The target is an Rrf2 family transcriptional regulator from Paenibacillus.

Target sequence: MTKRNIGSLQYKSFGLALQALVVLAKDGGTCPSCEIAKMMSSEPTLLRRILAKLAKESILVTREGRDGGYTLNKAPDQLTLAEVYRALEVGEARHEAVSGTMCVSDFGTQMKTACCGILEEVDRSVTEVLKNYTVADVVRKAGY

Starting binder: MSEEAKEKAEDIVEVAEILAEAAKKAKSEEGMKIIMREIDYLERELKKIFKEEAEEDEEYKEEFDKYFEEFYKFYKEVKELLKQ

None of these binders has been made or tested; every structure and binding effect is a prediction.

## Mutant 1: Glu38 and Leu42

Benchmarked against the starting binder, our first template, the mutant with methionine in place of Glu38 and valine in place of Leu42 ranks far lower for predicted binding. No reliable complex emerges. In the template, Glu38 forms a salt bridge with target Arg48 and a hydrogen bond with target Ser33, while Leu42 only grazes that arginine. Losing the charge pair is a plausible cause, though the valine may contribute.

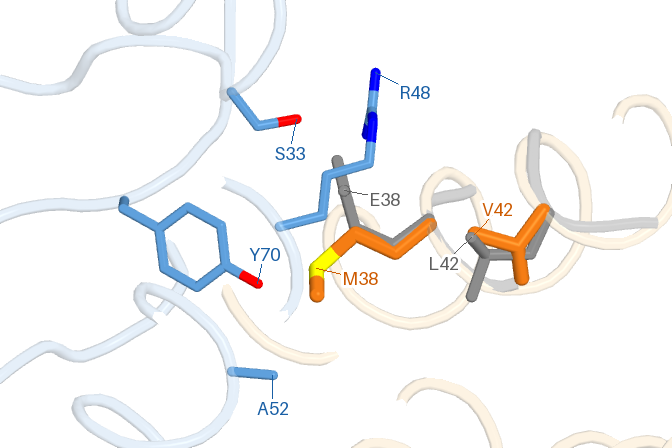
Methionine in place of Glu38 and valine in place of Leu42, overlaid on the template's pose near target Ser33 and Arg48, with old side chains gray, new ones orange and target residues blue. Dashes in these pictures mark polar contacts in a single prediction; some don't hold up in repeat predictions, and the text doesn't count them.

## Mutant 2: Val15 and Glu30

Predicted binding with isoleucine in place of Val15 and serine in place of Glu30 is stronger. In the binder's first helix, position 15 keeps target Arg49 and trades Arg48 for Thr45. In the second helix, serine still touches target Glu64 but no longer brings a negative charge close to it. Either extra nonpolar surface or reduced repulsion could explain the gain. This mutant becomes the template.

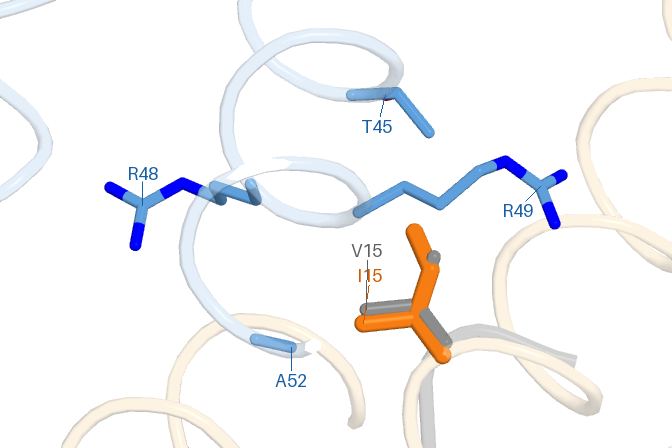
Isoleucine in place of Val15, with target Thr45, Arg48, Arg49 and Ala52.

## Mutant 3: Glu7 and Ile34

If the binder takes on tryptophan in place of Glu7 and leucine in place of Ile34, its predicted engagement with the target is severely impaired. The mutant has no dependable placement. Glu7 only brushes target Thr2 and Arg4 in the template, whereas Ile34 nestles against target Thr62, Arg63, Glu64, Gly68 and Gly69. Leucine's different branching may fit that patch poorly, but the bulky tryptophan could also be responsible.

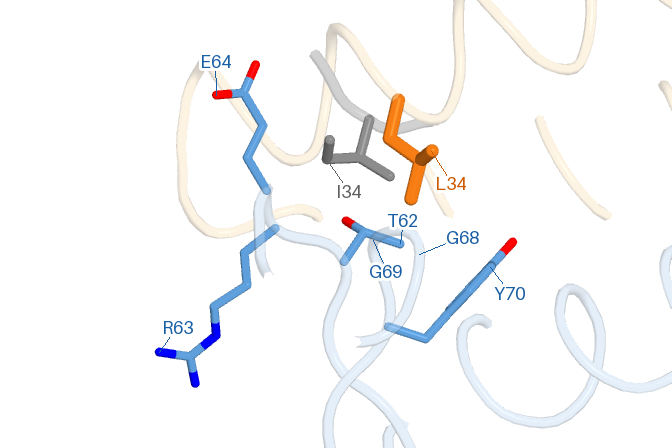
Leucine in place of Ile34, with target Thr62 to Glu64 and Gly68 to Tyr70.

## Mutant 4: Ile34

Computed affinity with phenylalanine in place of Ile34 turns out higher. The ring keeps target Thr62, Arg63 and Gly69, releases Glu64 and Gly68, and reaches Tyr70. A flat aromatic face probably suits this patch, where glycine leaves the backbone exposed. Binder Ser30 also gains a hydrogen bond to the backbone of target Glu64, while binder Arg37 and Glu38 lose theirs to target Gly68 and Ser33. Phe34 joins the template.

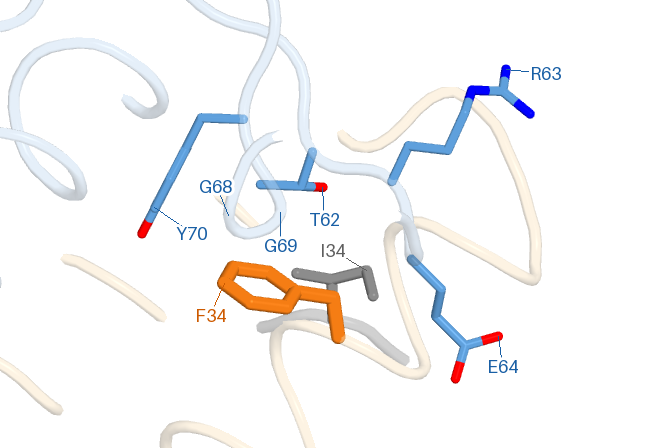
Phenylalanine in place of Ile34, with target Thr62, Arg63, Gly69 and Tyr70.

## Mutant 5: Ile18 and Gly31

In the mutant with tyrosine in place of Ile18 and serine in place of Gly31, modelled recognition of the target is much poorer. Tyrosine meets the same target residues as isoleucine: Ala52, Lys53 and Lys56. Where the Gly31 backbone bonds to target Thr62, serine makes hydrogen bonds to Thr62, Glu64 and the Arg63 backbone. However, the binder moves, and its Asp11, Leu19 and Glu21 lose contacts along the target helix. The new bonds seem to come at the expense of the overall fit.

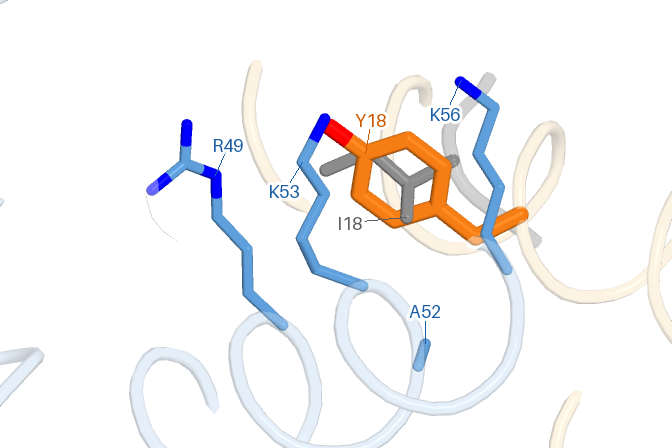
Tyrosine in place of Ile18, with target Arg49, Ala52, Lys53 and Lys56.

## Mutant 6: Gly31

If serine alone is put in place of Gly31, predicted binding goes down sharply. No credible complex forms, so serine is enough to produce a loss like the previous one. Glycine probably lets the binder's backbone approach target Thr62 so closely that even a small side chain gets in the way.

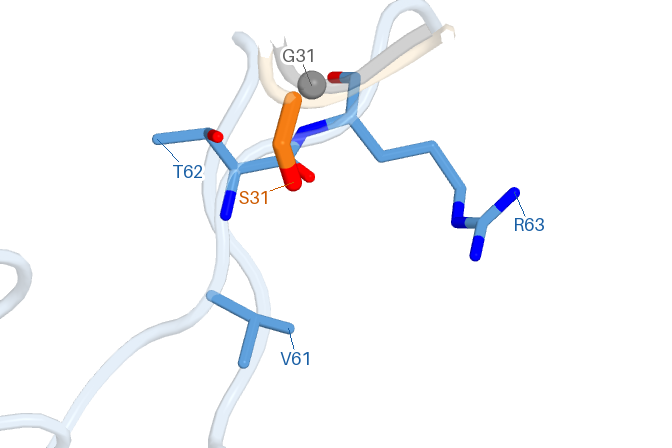
Serine in place of Gly31, overlaid on the template's pose beside target Val61, Thr62 and Arg63.

## Mutant 7: Asp11 and Ile18

Benchmarked against the template, the mutant with methionine in place of Asp11 and tyrosine in place of Ile18 ranks higher for predicted binding. Methionine gives up salt bridges to target Arg4 and Arg49 and lies against Thr45 and Arg49. Tyrosine, now with binder Gly31 intact, adds target Arg49 to its contacts with Ala52, Lys53 and Lys56. Arginine and lysine have long hydrocarbon stems, and covering them may outweigh the lost charge pairs. Neither mutation can be credited alone, and both enter the template.

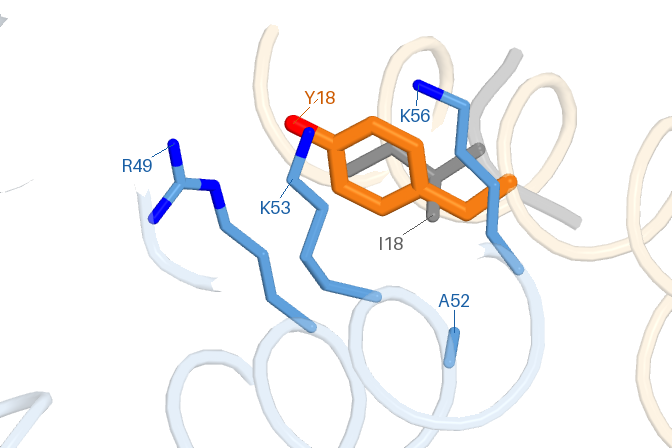
Tyrosine in place of Ile18, shown with target Arg49, Ala52, Lys53 and Lys56.

## Mutant 8: Tyr18 and Arg37

Modelled binding with tryptophan in place of Tyr18 and asparagine in place of Arg37 is weaker. Tryptophan retains tyrosine's partners. Arg37 forms a salt bridge with target Glu64 in the template, but the shorter, neutral asparagine makes no lasting contact with the target. Either mutation could account for the decline.

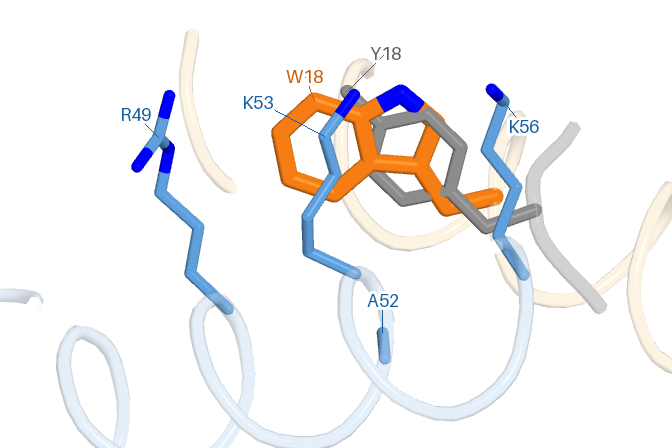
Tryptophan in place of Tyr18, with target Arg49, Ala52, Lys53 and Lys56.

## Mutant 9: Tyr18

If the binder takes on only tryptophan in place of Tyr18, its engagement will likely be impaired. Tryptophan therefore carries a cost of its own, leaving that of Asn37 unresolved. It still touches target Arg49, Ala52, Lys53 and Lys56, so the contacts do not explain the loss. The larger ring system may simply fit less well.

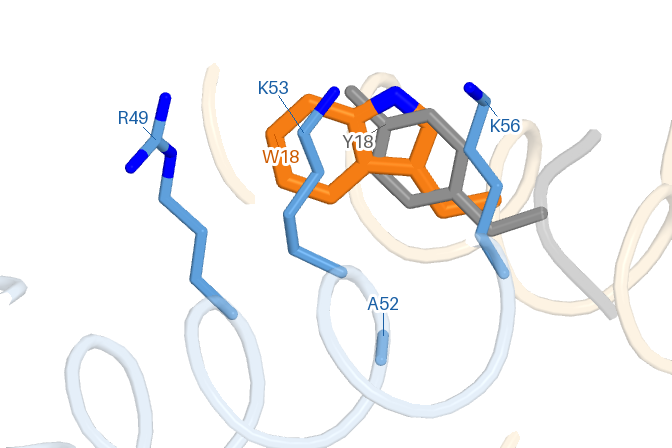
Tryptophan alone in place of Tyr18, beside target Arg49, Ala52, Lys53 and Lys56.

## Mutant 10: Glu21

Predicted affinity with lysine in place of Glu21 turns out essentially unchanged. Both side chains rest against target Lys56. Tolerance of a charge reversal suggests that this contact owes little to electrostatics. The template keeps Glu21.

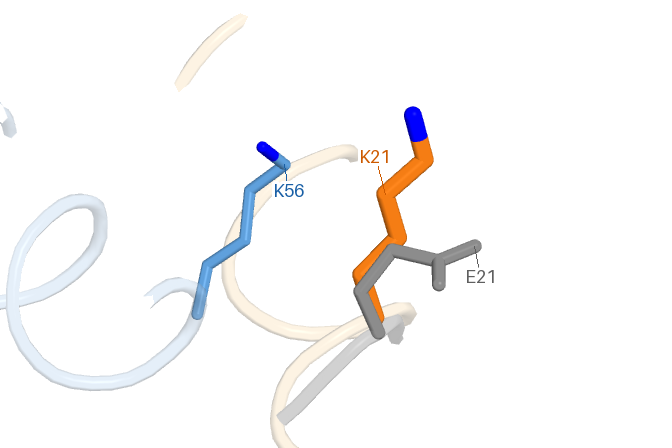
Lysine in place of Glu21, with target Lys56.

## Mutant 11: Glu21

In the mutant with glutamine in place of Glu21, computed recognition is intact. The neutral amide also leans on target Lys56, again suggesting indifference to charge here. The mutation is not kept.

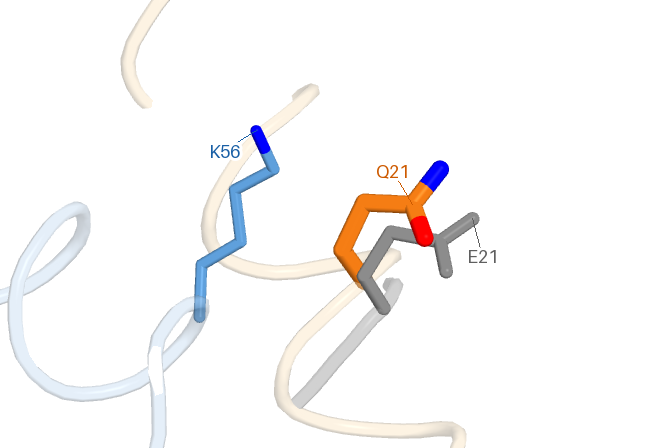
Glutamine in place of Glu21, with target Lys56.

## Mutant 12: Glu14 and Glu38

If glutamine is put in place of Glu14 and threonine in place of Glu38, predicted binding drops steeply. The binder finds no convincing position. These glutamates form salt bridges with target Arg49 and Arg48, respectively, and neutral replacements cannot balance either arginine. At least one bridge probably matters, but the paired mutations cannot show which.

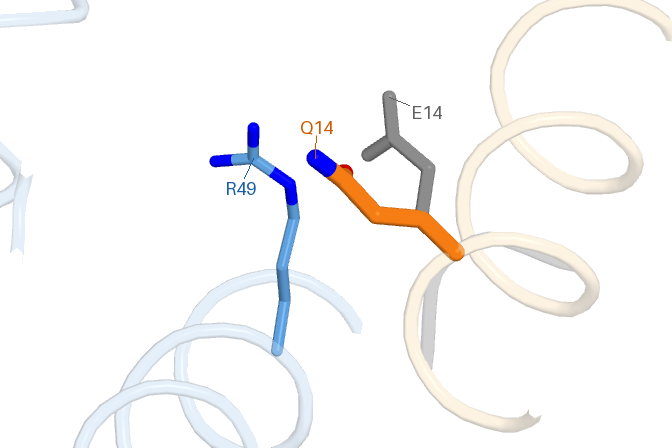
Glutamine in place of Glu14, overlaid on the template's pose near target Arg49.

## Mutant 13: Phe34

Benchmarked against the template, the mutant with asparagine in place of Phe34 ranks far lower for predicted binding. Asparagine keeps the current template's contacts with target Thr62, Gly68 and Gly69 and adds a hydrogen bond to the Gly69 backbone, but it loses Tyr70. A small polar group appears to be a poor substitute for the ring's broad surface.

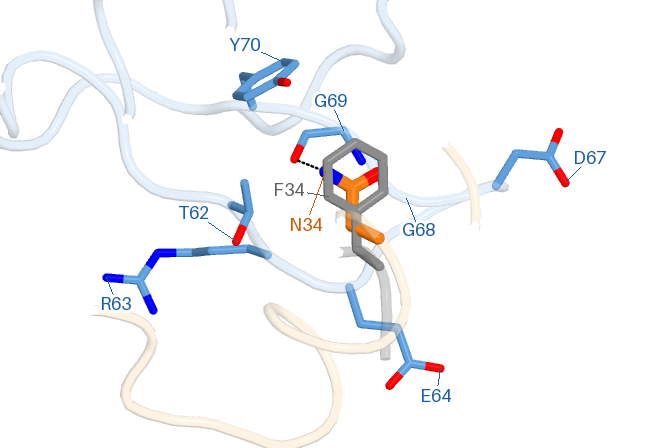
Asparagine in place of Phe34, with target Thr62, Gly68, Gly69 and Tyr70.

## Mutant 14: Glu21 and Phe34

Expected binding with valine in place of Glu21 and tyrosine in place of Phe34 is about the same. Valine still touches target Lys56. Tyrosine preserves the ring's contacts, reaches target Pro32 and hydrogen-bonds to target Ser33. These additions bring the pair no net gain, consistent with the ring doing most of the work. The template stays.

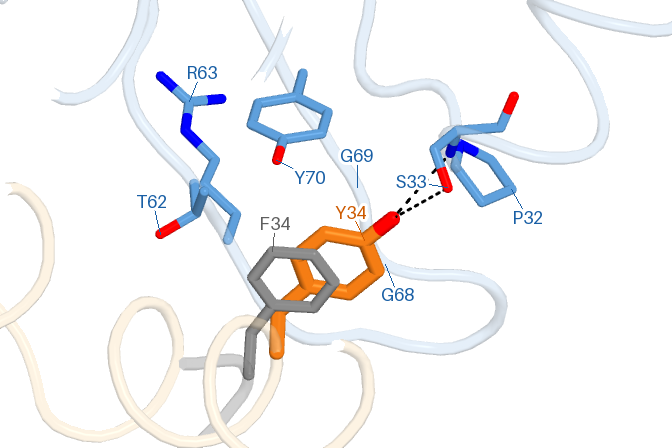
Tyrosine in place of Phe34, with target Pro32, Ser33, Thr62, Gly68, Gly69 and Tyr70.

## Mutant 15: Tyr18 and Arg37

If the binder takes on glutamine in place of Tyr18 and lysine in place of Arg37, its engagement will likely be impaired. Glutamine keeps target Ala52, Lys53 and Lys56 but loses Arg49. Lysine preserves the salt bridge to target Glu64 without arginine's close packing. Reduced coverage at either position could be the cause.

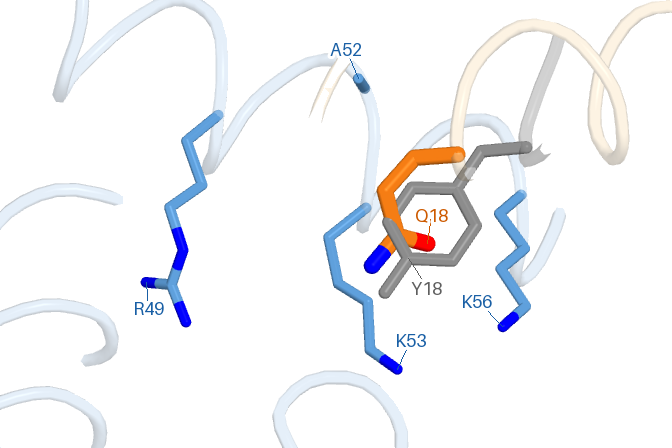
Glutamine in place of Tyr18, with target Arg49, Ala52, Lys53 and Lys56.

## Mutant 16: Glu14

Computed affinity with aspartate in place of Glu14 turns out practically unchanged. The shorter acid still forms the salt bridge with target Arg49, perhaps because arginine is flexible enough to meet it. Glu14 stays in the template.

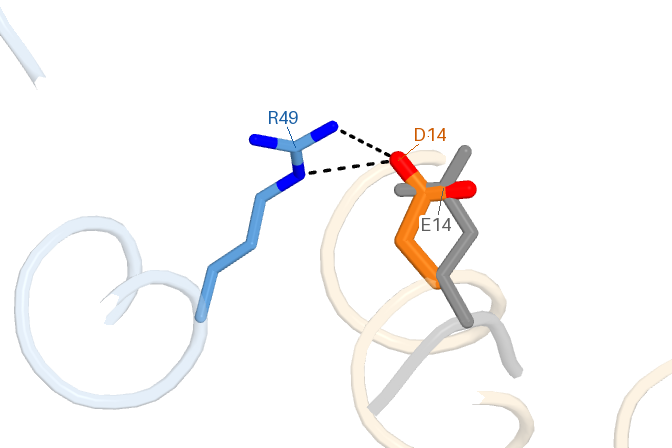
Aspartate in place of Glu14, with target Arg49.

## Mutant 17: Ile15 and Tyr18

In the mutant with arginine in place of Ile15 and isoleucine in place of Tyr18, predicted recognition is far poorer. The binder docks differently: Arg15 hydrogen-bonds to target Asn73 and sits near the like-charged target Arg63, while Ile18 has no stable partner. Earlier templates accommodate Ile18, so suspicion falls on the arginine, which would bring positive charge to where Ile15 meets target Arg48 and Arg49. It is not tested alone.

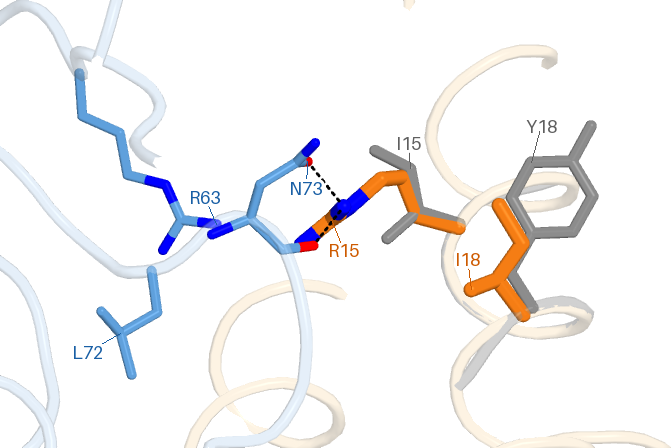
Arginine in place of Ile15 and isoleucine in place of Tyr18, with the old binder overlaid on the new pose near target Arg63, Leu72 and Asn73.

## Mutant 18: Ala22

If proline is put in place of Ala22, predicted binding stays roughly flat. Proline keeps the contact with target Ala55, but the binder settles a little differently, perhaps because proline strains helices. Binder Leu19 loses target Ala52, binder Lys25 loses its bond to the target Lys56 backbone, and binder Ser30 switches its hydrogen bond from target Glu64 to Arg66. The template keeps alanine.

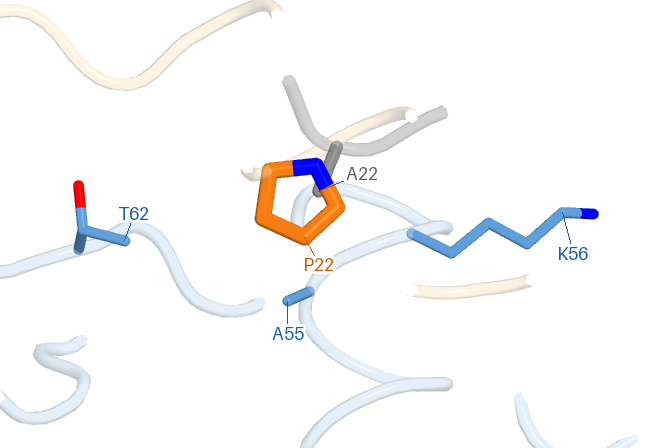
Proline in place of Ala22, with target Ala55, Lys56 and Thr62.

## Mutant 19: Tyr41

Benchmarked against the template, the mutant with phenylalanine in place of Tyr41 ranks about equally for predicted binding. Either ring lies against target Arg48, so the hydroxyl appears dispensable. Tyr41 is retained.

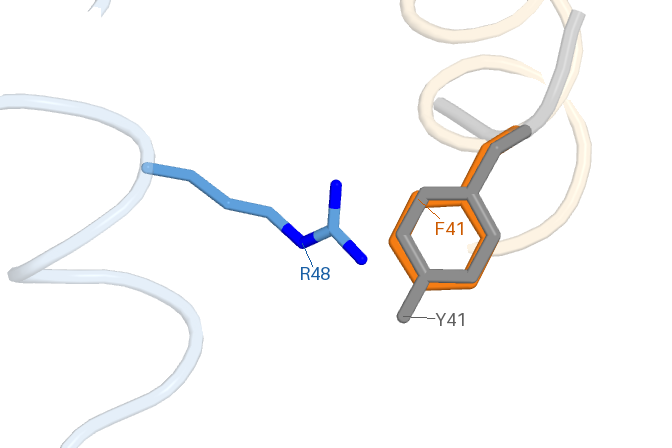
Phenylalanine in place of Tyr41, with target Arg48.

## The resulting binder

The best design is mutant 7, which carries Met11, Ile15, Tyr18, Ser30 and Phe34. It ranks far above the starting binder for predicted binding, and its interface is modelled with confidence.

Final sequence: MSEEAKEKAEMIVEIAEYLAEAAKKAKSESGMKFIMREIDYLERELKKIFKEEAEEDEEYKEEFDKYFEEFYKFYKEVKELLKQ

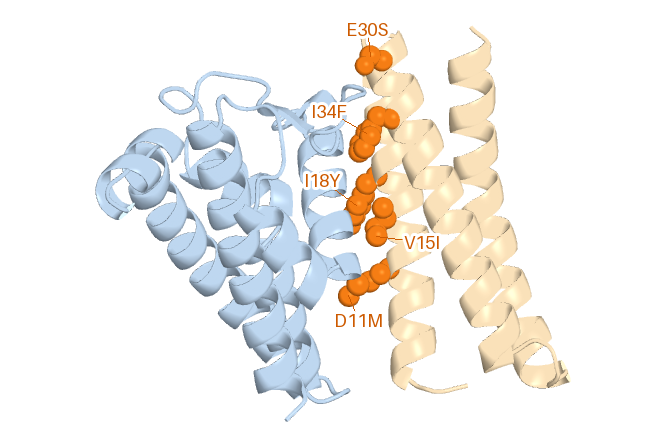
The whole final complex, with the target pale blue, the binder pale orange and side chains that differ from the start shown as orange spheres.

## What this target wants

Along the target helix from Thr45 to Lys56, the predictions favor nonpolar and aromatic coverage from binder Met11, Ile15 and Tyr18, although each was adopted alongside another mutation. They also favor keeping acids at binder positions 14 and 38, opposite target Arg49 and Arg48, with the caveat that neither was removed alone. Position 14 accepts either acid, position 41 either phenylalanine or tyrosine, and position 21 every replacement tried.

Against the target's Thr62 to Tyr70 stretch, the clearest preferences are glycine at binder position 31 and a phenylalanine or tyrosine ring at 34. More tentatively, serine at 30 and arginine at 37 suit target Glu64.

The predictions argue against serine at binder position 31, asparagine at 34, tryptophan at 18 and probably positive charge at 15. Extra hydrogen bonds do not compensate here for lost packing or a displaced binder.